Researcher: The target is the head-tail adaptor protein from Hyphomicrobiales: MAGLLDTDDIQQLFGDIFSDIYGDGQLITVTMVRGPGGVQIPQESSVPCKVQVDRADESMRQSAGYTDTDVKLIILQSGLSDKEPDSDSIVVAQGRRWKVSGVRSDPARAAWIMRGIRQASE

The starting minibinder is: SLSEEEIRERLFLEKLEILKDKASERIKKKGNVDKEEVYKILIGLLESIGPDSEVIKENIKKMAKFLLN

A model of the two together, with the target as the first chain:
């Protein structure tokens, strides 16, 4: 038997305990939809999230293309329902926009951890 | 007055103590829990998301040792 707290139990427990120390933000996912004339156009869909913006860690600082404006983004998985960040996603937090890169989950699937590449304000 | 980093660190430690207590309760209720697996998962999670400080790292280790015993 896995013999341990159910993964959903850990995810929910962590979200319940820690969510109020994370800031409010938005996770923007991008999908391609069919527009007039059959042209594919991007469509953004936004969902509220609990997010922490931290300084990039050593692994991120050693990544190709790293700049001093890159950050570590941590988003709680509880409360996101079926939404997942990917390399097309954008995170809005602290009045800034970050393009998502290098998404990984922790072993308990309680958080998404990713590199955020600062975007120009739009 | 405390810096934002010091405030976040203290809040994380408070939440860590709550996590320790609630995880201990759930381990006792389930009765058939692989404590080594819980330790490994919680360490990995908390080190991924916690403030990067030695105080936090030490308290994560203490919590995990408590849950193993």
């Amino acid at each position: 038997m896995a013999g341990l707290l159910d993964t959903d139990d850990i995810q929910q427990l962590f979200g319940d305990i820690f969510s109020d120390i994370y800031g409010d933000g938005q996770l923007i996912t991008v999908t391609m939809v069919r527009g007039p004339g059959g042209v594919q156009i991007p469509q953004e869909s936004s969902v509220p999230c609990k997010v922490q913006v931290d300084r990039a860690d050593e692994s991120m600082r050693q990544s190709a293309g790293y700049t001093d404006t890159d950050v570590k983004l941590i988003i709680l998985q509880s409360g996101l329902s079926d939404k997942e960040p990917d390399s097309d996603s954008i995170v809005v937090a602290q009045g800034r926009r970050w393009k998502v890169s290098g998404v990984r989950s922790d072993p308990a699937r309680a958080a998404w951890i990713m590199r955020g590449i600062r975007q120009a304000s739009e | 007055s405390l810096s934002e980093e010091e405030i976040r660190e203290r809040l994380f430690l408070e939440k860590l103590e709550i996590l320790k207590d609630k995880a201990s309760e759930r381990i006792k209720k389930k009765g058939n829990v692989d404590k080594e697996e819980v330790y490994k998962i919680l360490i990995g999670l908390l080190e991924s998301i916690g403030p990067d400080s030695e105080v936090i790292k030490e308290n994560i280790k203490k919590m995990a040792k408590f849950l193993l015993n």

Modeller: None of these binders has been made or tested; all structures and binding effects are predictions.

Researcher: Binder E37, in helix 2, rests against target L4. Any predicted binding penalty from E to K at position 37?

Modeller: None, and no bonus either. Lysine finds no stable contact, suggesting that the glutamate contributes little in this pose. The starting sequence remains the working design.

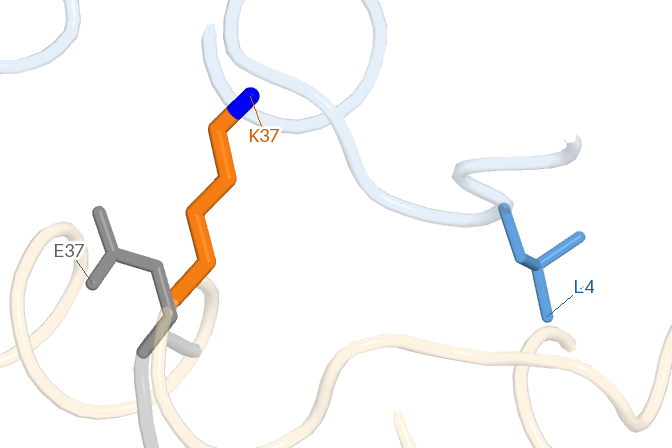
E to K at binder position 37 near target L4, with the old side chain gray, the new one orange and target residues blue. Each close-up shows one of several predicted models, with close polar atoms joined by dashes; the text goes by what most predictions agree on, which may be fewer bonds.

Researcher: Binder L45 contacts target F14, D106 and A110, while S48 touches target I113 and makes a backbone hydrogen bond to K72. Does L to F at position 45, with S to T at 48, weaken or strengthen the association?

Modeller: Weakens it, in the prediction. F45 keeps target F14 and A110, and T48 meets D106 and I113, but the K72 bond goes, as do salt bridges to target R55 and D9. The added bulk may unsettle helix 2, though either mutation could be responsible.

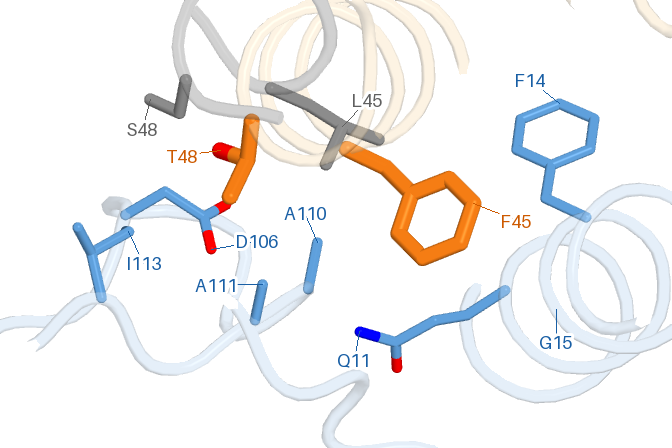
L45F and S48T in the binder, with target F14, D106, A110 and I113.

Researcher: Binder D34, in the loop, grazes target A2, G3 and L4. What is your best estimate for D to V at position 34?

Modeller: Binding is preserved, by this estimate. Valine has no lasting contact, and binder K30 loses its hydrogen bond to the target's L4 backbone. This edge seems tolerant.

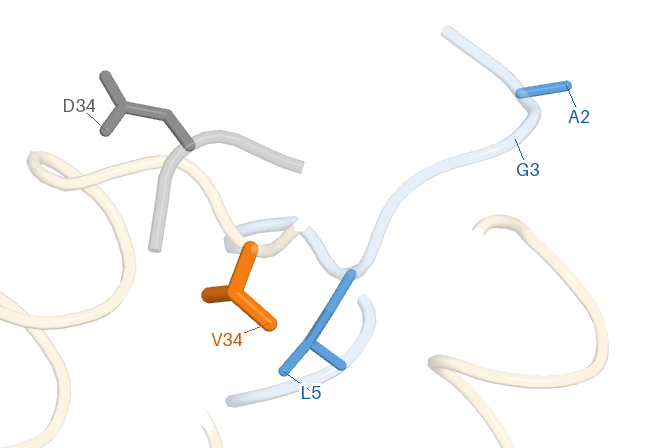
D34V in the binder, beside target A2, G3 and L5.

Researcher: Binder A23 only brushes target L13, and S48 sits by target K72 and I113. With A to L at position 23 and S to V at 48, is the variant going to bind worse?

Modeller: No, it is predicted to bind better, and becomes the working design. The pose shifts. L23 lightly touches target L5 and L13, while V48 lies against F14, its backbone hydrogen-bonding to Y22 and Q52. Binder L45 also reaches target F18. A compact nonpolar group plausibly suits this aromatic patch, but neither mutation can be credited alone.

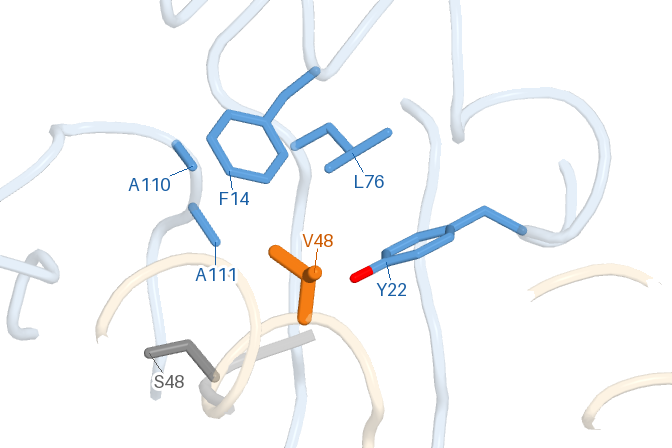
S48V near target F14, Y22 and L76, with the old binder superimposed on the new pose.

Researcher: Binder L23 skims target L5 and L13, and R26 forms a salt bridge with target D9. Is L to E at position 23, with R to Y at 26, worth pursuing?

Modeller: No, its modelled binding is worse. Both new residues contact target L4, and Y26 hydrogen-bonds to the G3 backbone. Tyrosine cannot replace the charge pairing with D9, and glutamate brings charge among leucines; either could explain the decline.

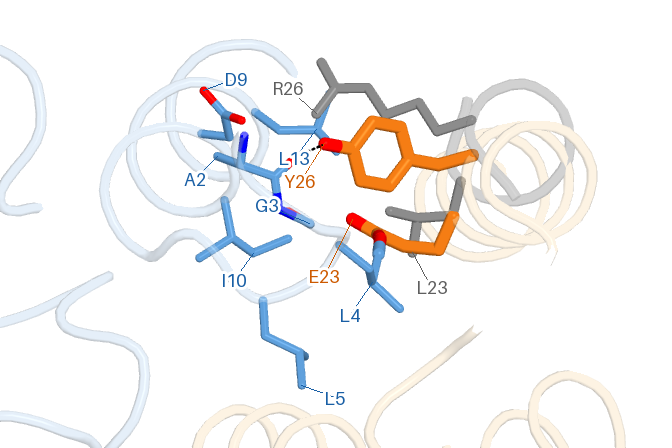
L23E and R26Y in the binder, with target G3, L4, L5, D9 and L13.

Researcher: Binder K22 touches target L13, and E37 now touches target L5. Does K to N at position 22, with E to V at 37, compromise binding relative to the working design?

Modeller: No, the prediction roughly matches it. N22 still meets target L13 and V37 meets L4, so neither original charge looks essential here. The pair is not kept.

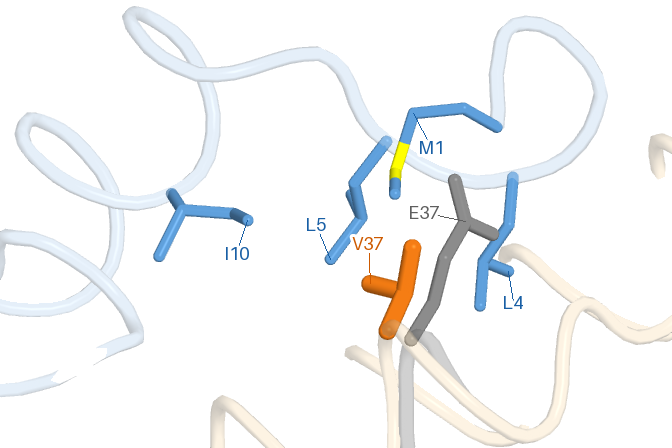
E37V in the binder, near target L4, L5 and I10.

Researcher: Binder I43 leans on target P107, while I49 hardly reaches target Q52. Any penalty from I to L at position 43 and I to T at 49?

Modeller: None; it's a predicted bonus, and both enter the working design. L43 still meets target P107, and T49 stays marginal to Q52, so the contacts don't explain the gain. Leucine generally favors helices more than isoleucine, and threonine may better suit an exposed site.

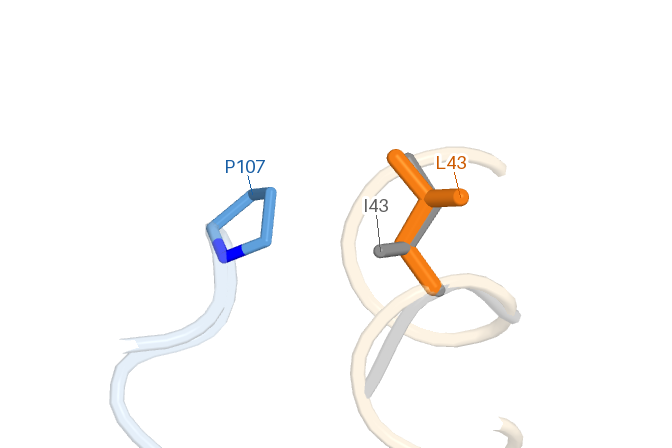
I43L in the binder, beside target P107.

Researcher: Binder E37 now lies along target G3, L4 and L5, hydrogen-bonding to the L4 and L5 backbone, and K40 contacts target P107. Does E to L at position 37, with K to N at 40, weaken or strengthen the association?

Modeller: Weakens it greatly, as computed. L37 retains only target L5, and N40 just skims P107 and A108. Leucine's side chain cannot accept hydrogen bonds, which may matter now that the glutamate is more engaged than when it was replaced harmlessly. The shorter residue at 40 could also contribute.

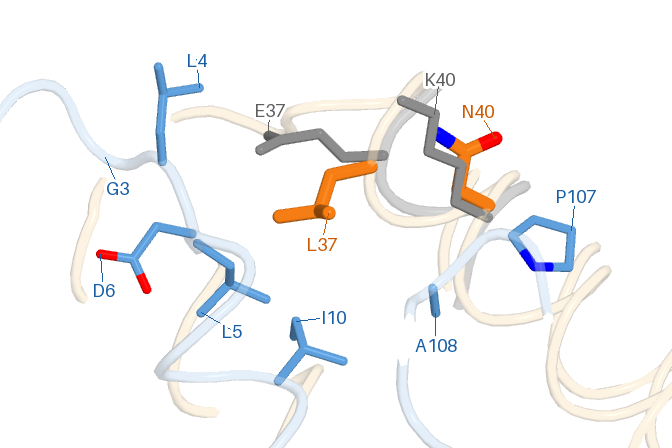
E37L and K40N in the binder, with target G3, L4, L5, P107 and A108.

Researcher: Binder F12, in helix 1, sits against target F18 and I21. Your best estimate for F to W at position 12?

Modeller: It preserves binding, by this estimate, so F12 stays. Tryptophan additionally reaches target Y22 and Q52, but contacts with target G3, D54 and the I21 backbone disappear elsewhere. The larger ring apparently fits without net benefit.

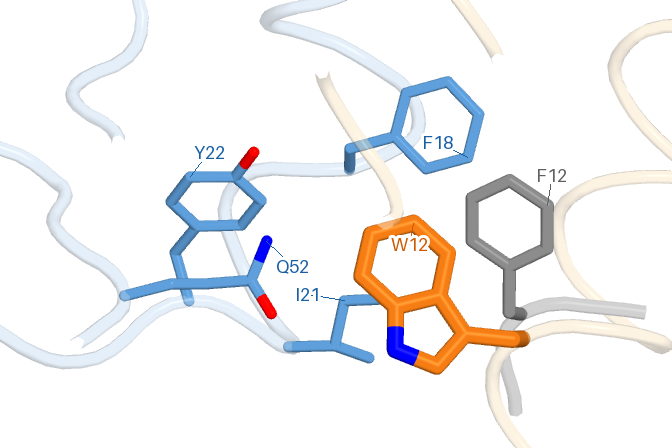
F12W in the binder, with target F18, I21, Y22 and Q52.

Researcher: Binder I41 contacts target L5 and F14. V48 contacts target F14 and F18, with backbone bonds to Y22 and Q52. With I to G at position 41 and V to W at 48, will the variant bind worse?

Modeller: Yes, far worse in the prediction. W48 extends to target I74, D106 and A111 but loses the Q52 bond, and G41 scarcely meets F14 and A108. Glycine removes nonpolar packing and tends to destabilize helices, while tryptophan may crowd the site. Their effects can't be separated.

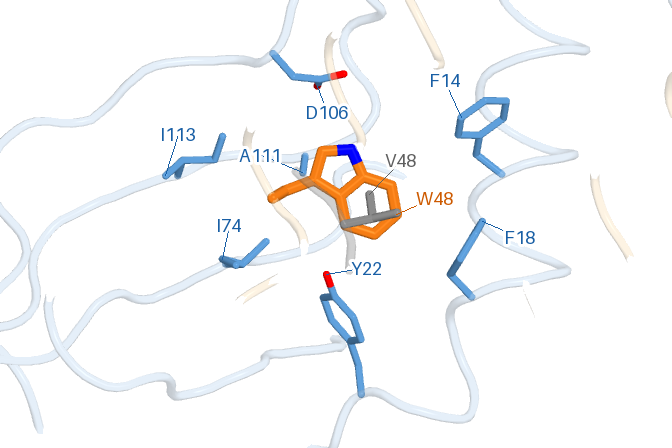
V48W in the binder, among target F14, F18, Y22, I74, D106 and A111.

Researcher: Binder E37 holds the target's L4 and L5 backbone, and L43 touches target P107. Is E to S at position 37, with L to P at 43, worth pursuing?

Modeller: No, it is expected to bind much worse. S37 touches only target L5, without the hydrogen bonds. P43 still meets target P107, but proline lacks the amide hydrogen a helix needs and may distort helix 2. Both are plausible causes.

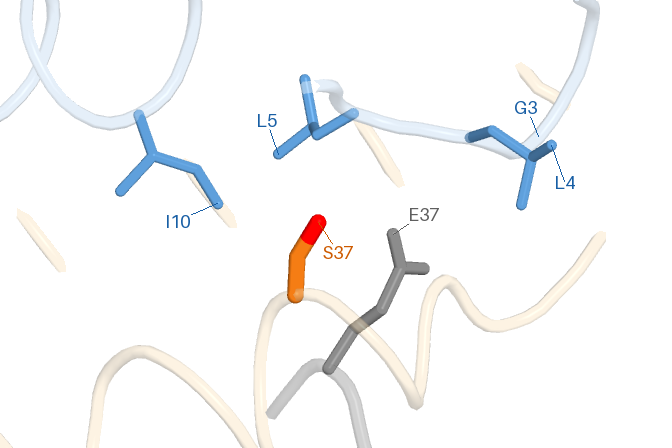
E37S in the binder, near target G3, L4 and L5.

Researcher: Binder L23 now rests on target L5, and D34 has no persistent contact. Does L to E at position 23, with D to K at 34, compromise binding?

Modeller: Yes, severely, by this prediction. E23 only grazes target L13, and K34 makes no stable contact. Both variants carrying E23 decline, which suggests that charge is unwelcome beside these leucines, although neither isolates it.

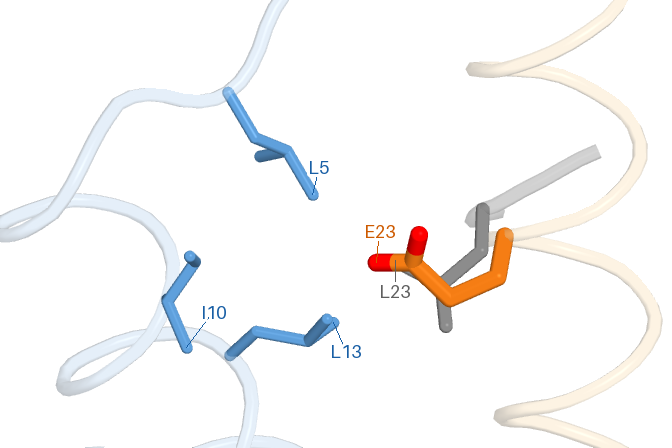
L23E in the binder, with target L5, I10 and L13.

Researcher: Binder L11 lies against target I21. Any penalty from L to Q at position 11?

Modeller: None predicted, and no bonus, so L11 stays. Glutamine still touches target I21, probably through its nonpolar stem, although binder L19 slips off target F18.

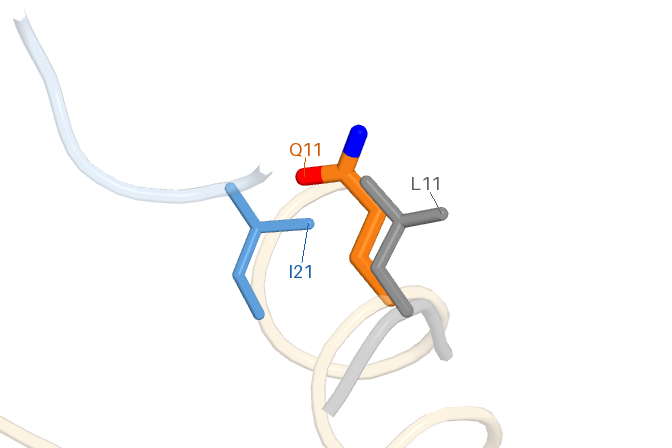
L11Q in the binder, beside target I21.

Researcher: Binder L19 contacts target L13, I17 and F18. Does L to F at position 19 weaken or strengthen the association?

Modeller: Strengthens it greatly, in the prediction, and this becomes the working design. Phenylalanine keeps those partners and adds target F14. Binder R26 also gains target L13, and V33 gains L5, while some contacts with G3 and L4 fade. The broad ring probably fills this hydrophobic surface more completely, and here a single mutation earns the credit.

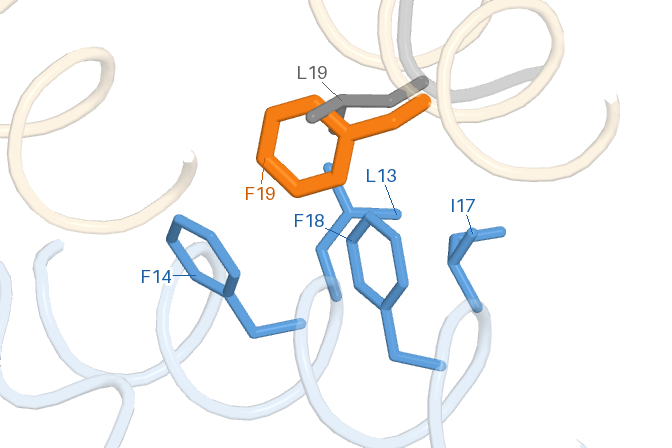
L19F in the binder, with target L13, F14, I17 and F18.

Researcher: Binder R8 touches and hydrogen-bonds to target Q52, while G44 lightly brushes target F14, D106, A108 and A110. Your best estimate for R to Q at position 8 with G to Y at 44?

Modeller: Much weaker, by this estimate. Q8 has no stable contact. Y44 presses on target F14, D106, A110 and A111, but binder I41, L43 and E47 lose their contacts with target F14, P107 and D106, respectively. The ring may wedge helix 2 away, though losing the arginine could matter too.

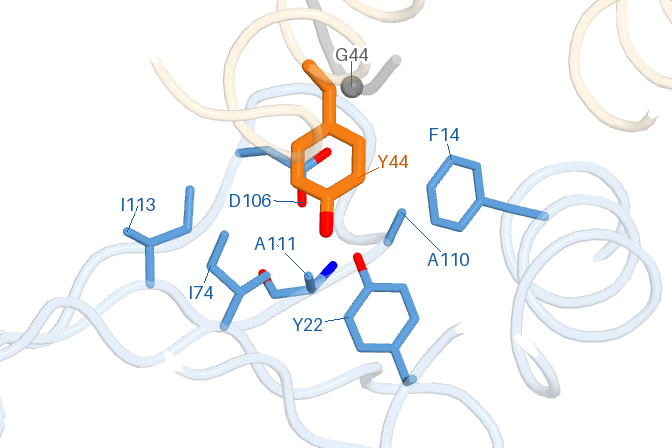
G44Y in the binder, among target F14, D106, A110 and A111.

Researcher: Binder E37 touches target L4 and bonds to the L5 backbone, and G44 lies close to target F14 and D106. With E to H at position 37 and G to D at 44, will the variant bind worse?

Modeller: Yes, it is modelled as worse. H37 keeps target L4 but not the hydrogen bond. D44 meets target P107, which binder K40 and L43 both lose. Position 44 may have little room, and target D106 could repel an aspartate, but the histidine may share the blame.

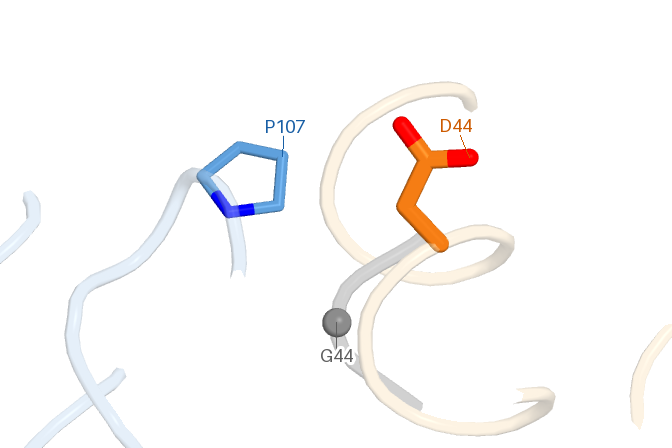
G44D near target P107, with the old binder superimposed on the new pose.

Researcher: Which design comes out best overall?

Modeller: The one carrying L19F, A23L, I43L, S48V and I49T, predicted to bind far better than the start, with a confidently modelled interface: SLSEEEIRERLFLEKLEIFKDKLSERIKKKGNVDKEEVYKILLGLLEVTGPDSEVIKENIKKMAKFLLN

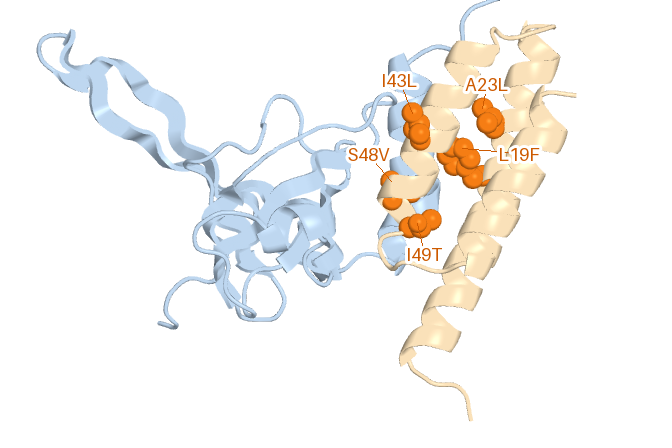
The final complex, with the target pale blue, the binder pale orange and side chains that differ from the start as orange spheres.

Researcher: What does this target want from a binder?

Modeller: The predictions favor nonpolar coverage of target L13, F14, I17, F18 and I21. On the binder, that means phenylalanine at 19, the clearest gain, supported by an aromatic at 12 and aliphatic I41, L45 and V48, with L43 against target P107. Around this core, the favored design pairs binder K15, R26 and E47 with target D20, D9 and R104, respectively. Its R8 hydrogen-bonds to target Q52, and its E37 to the target's L5 backbone. Binder positions 11 and 22 appear to accept polar replacements.

The warnings come from paired mutations and are less certain: avoid negative charge at binder position 23, bulk or charge at 44, tryptophan at 48, replacing E37 once it engages the target's backbone, and introducing glycine or proline into helix 2. Extra contacts alone do not ensure better predicted binding; they seem to help when the neighboring packing survives.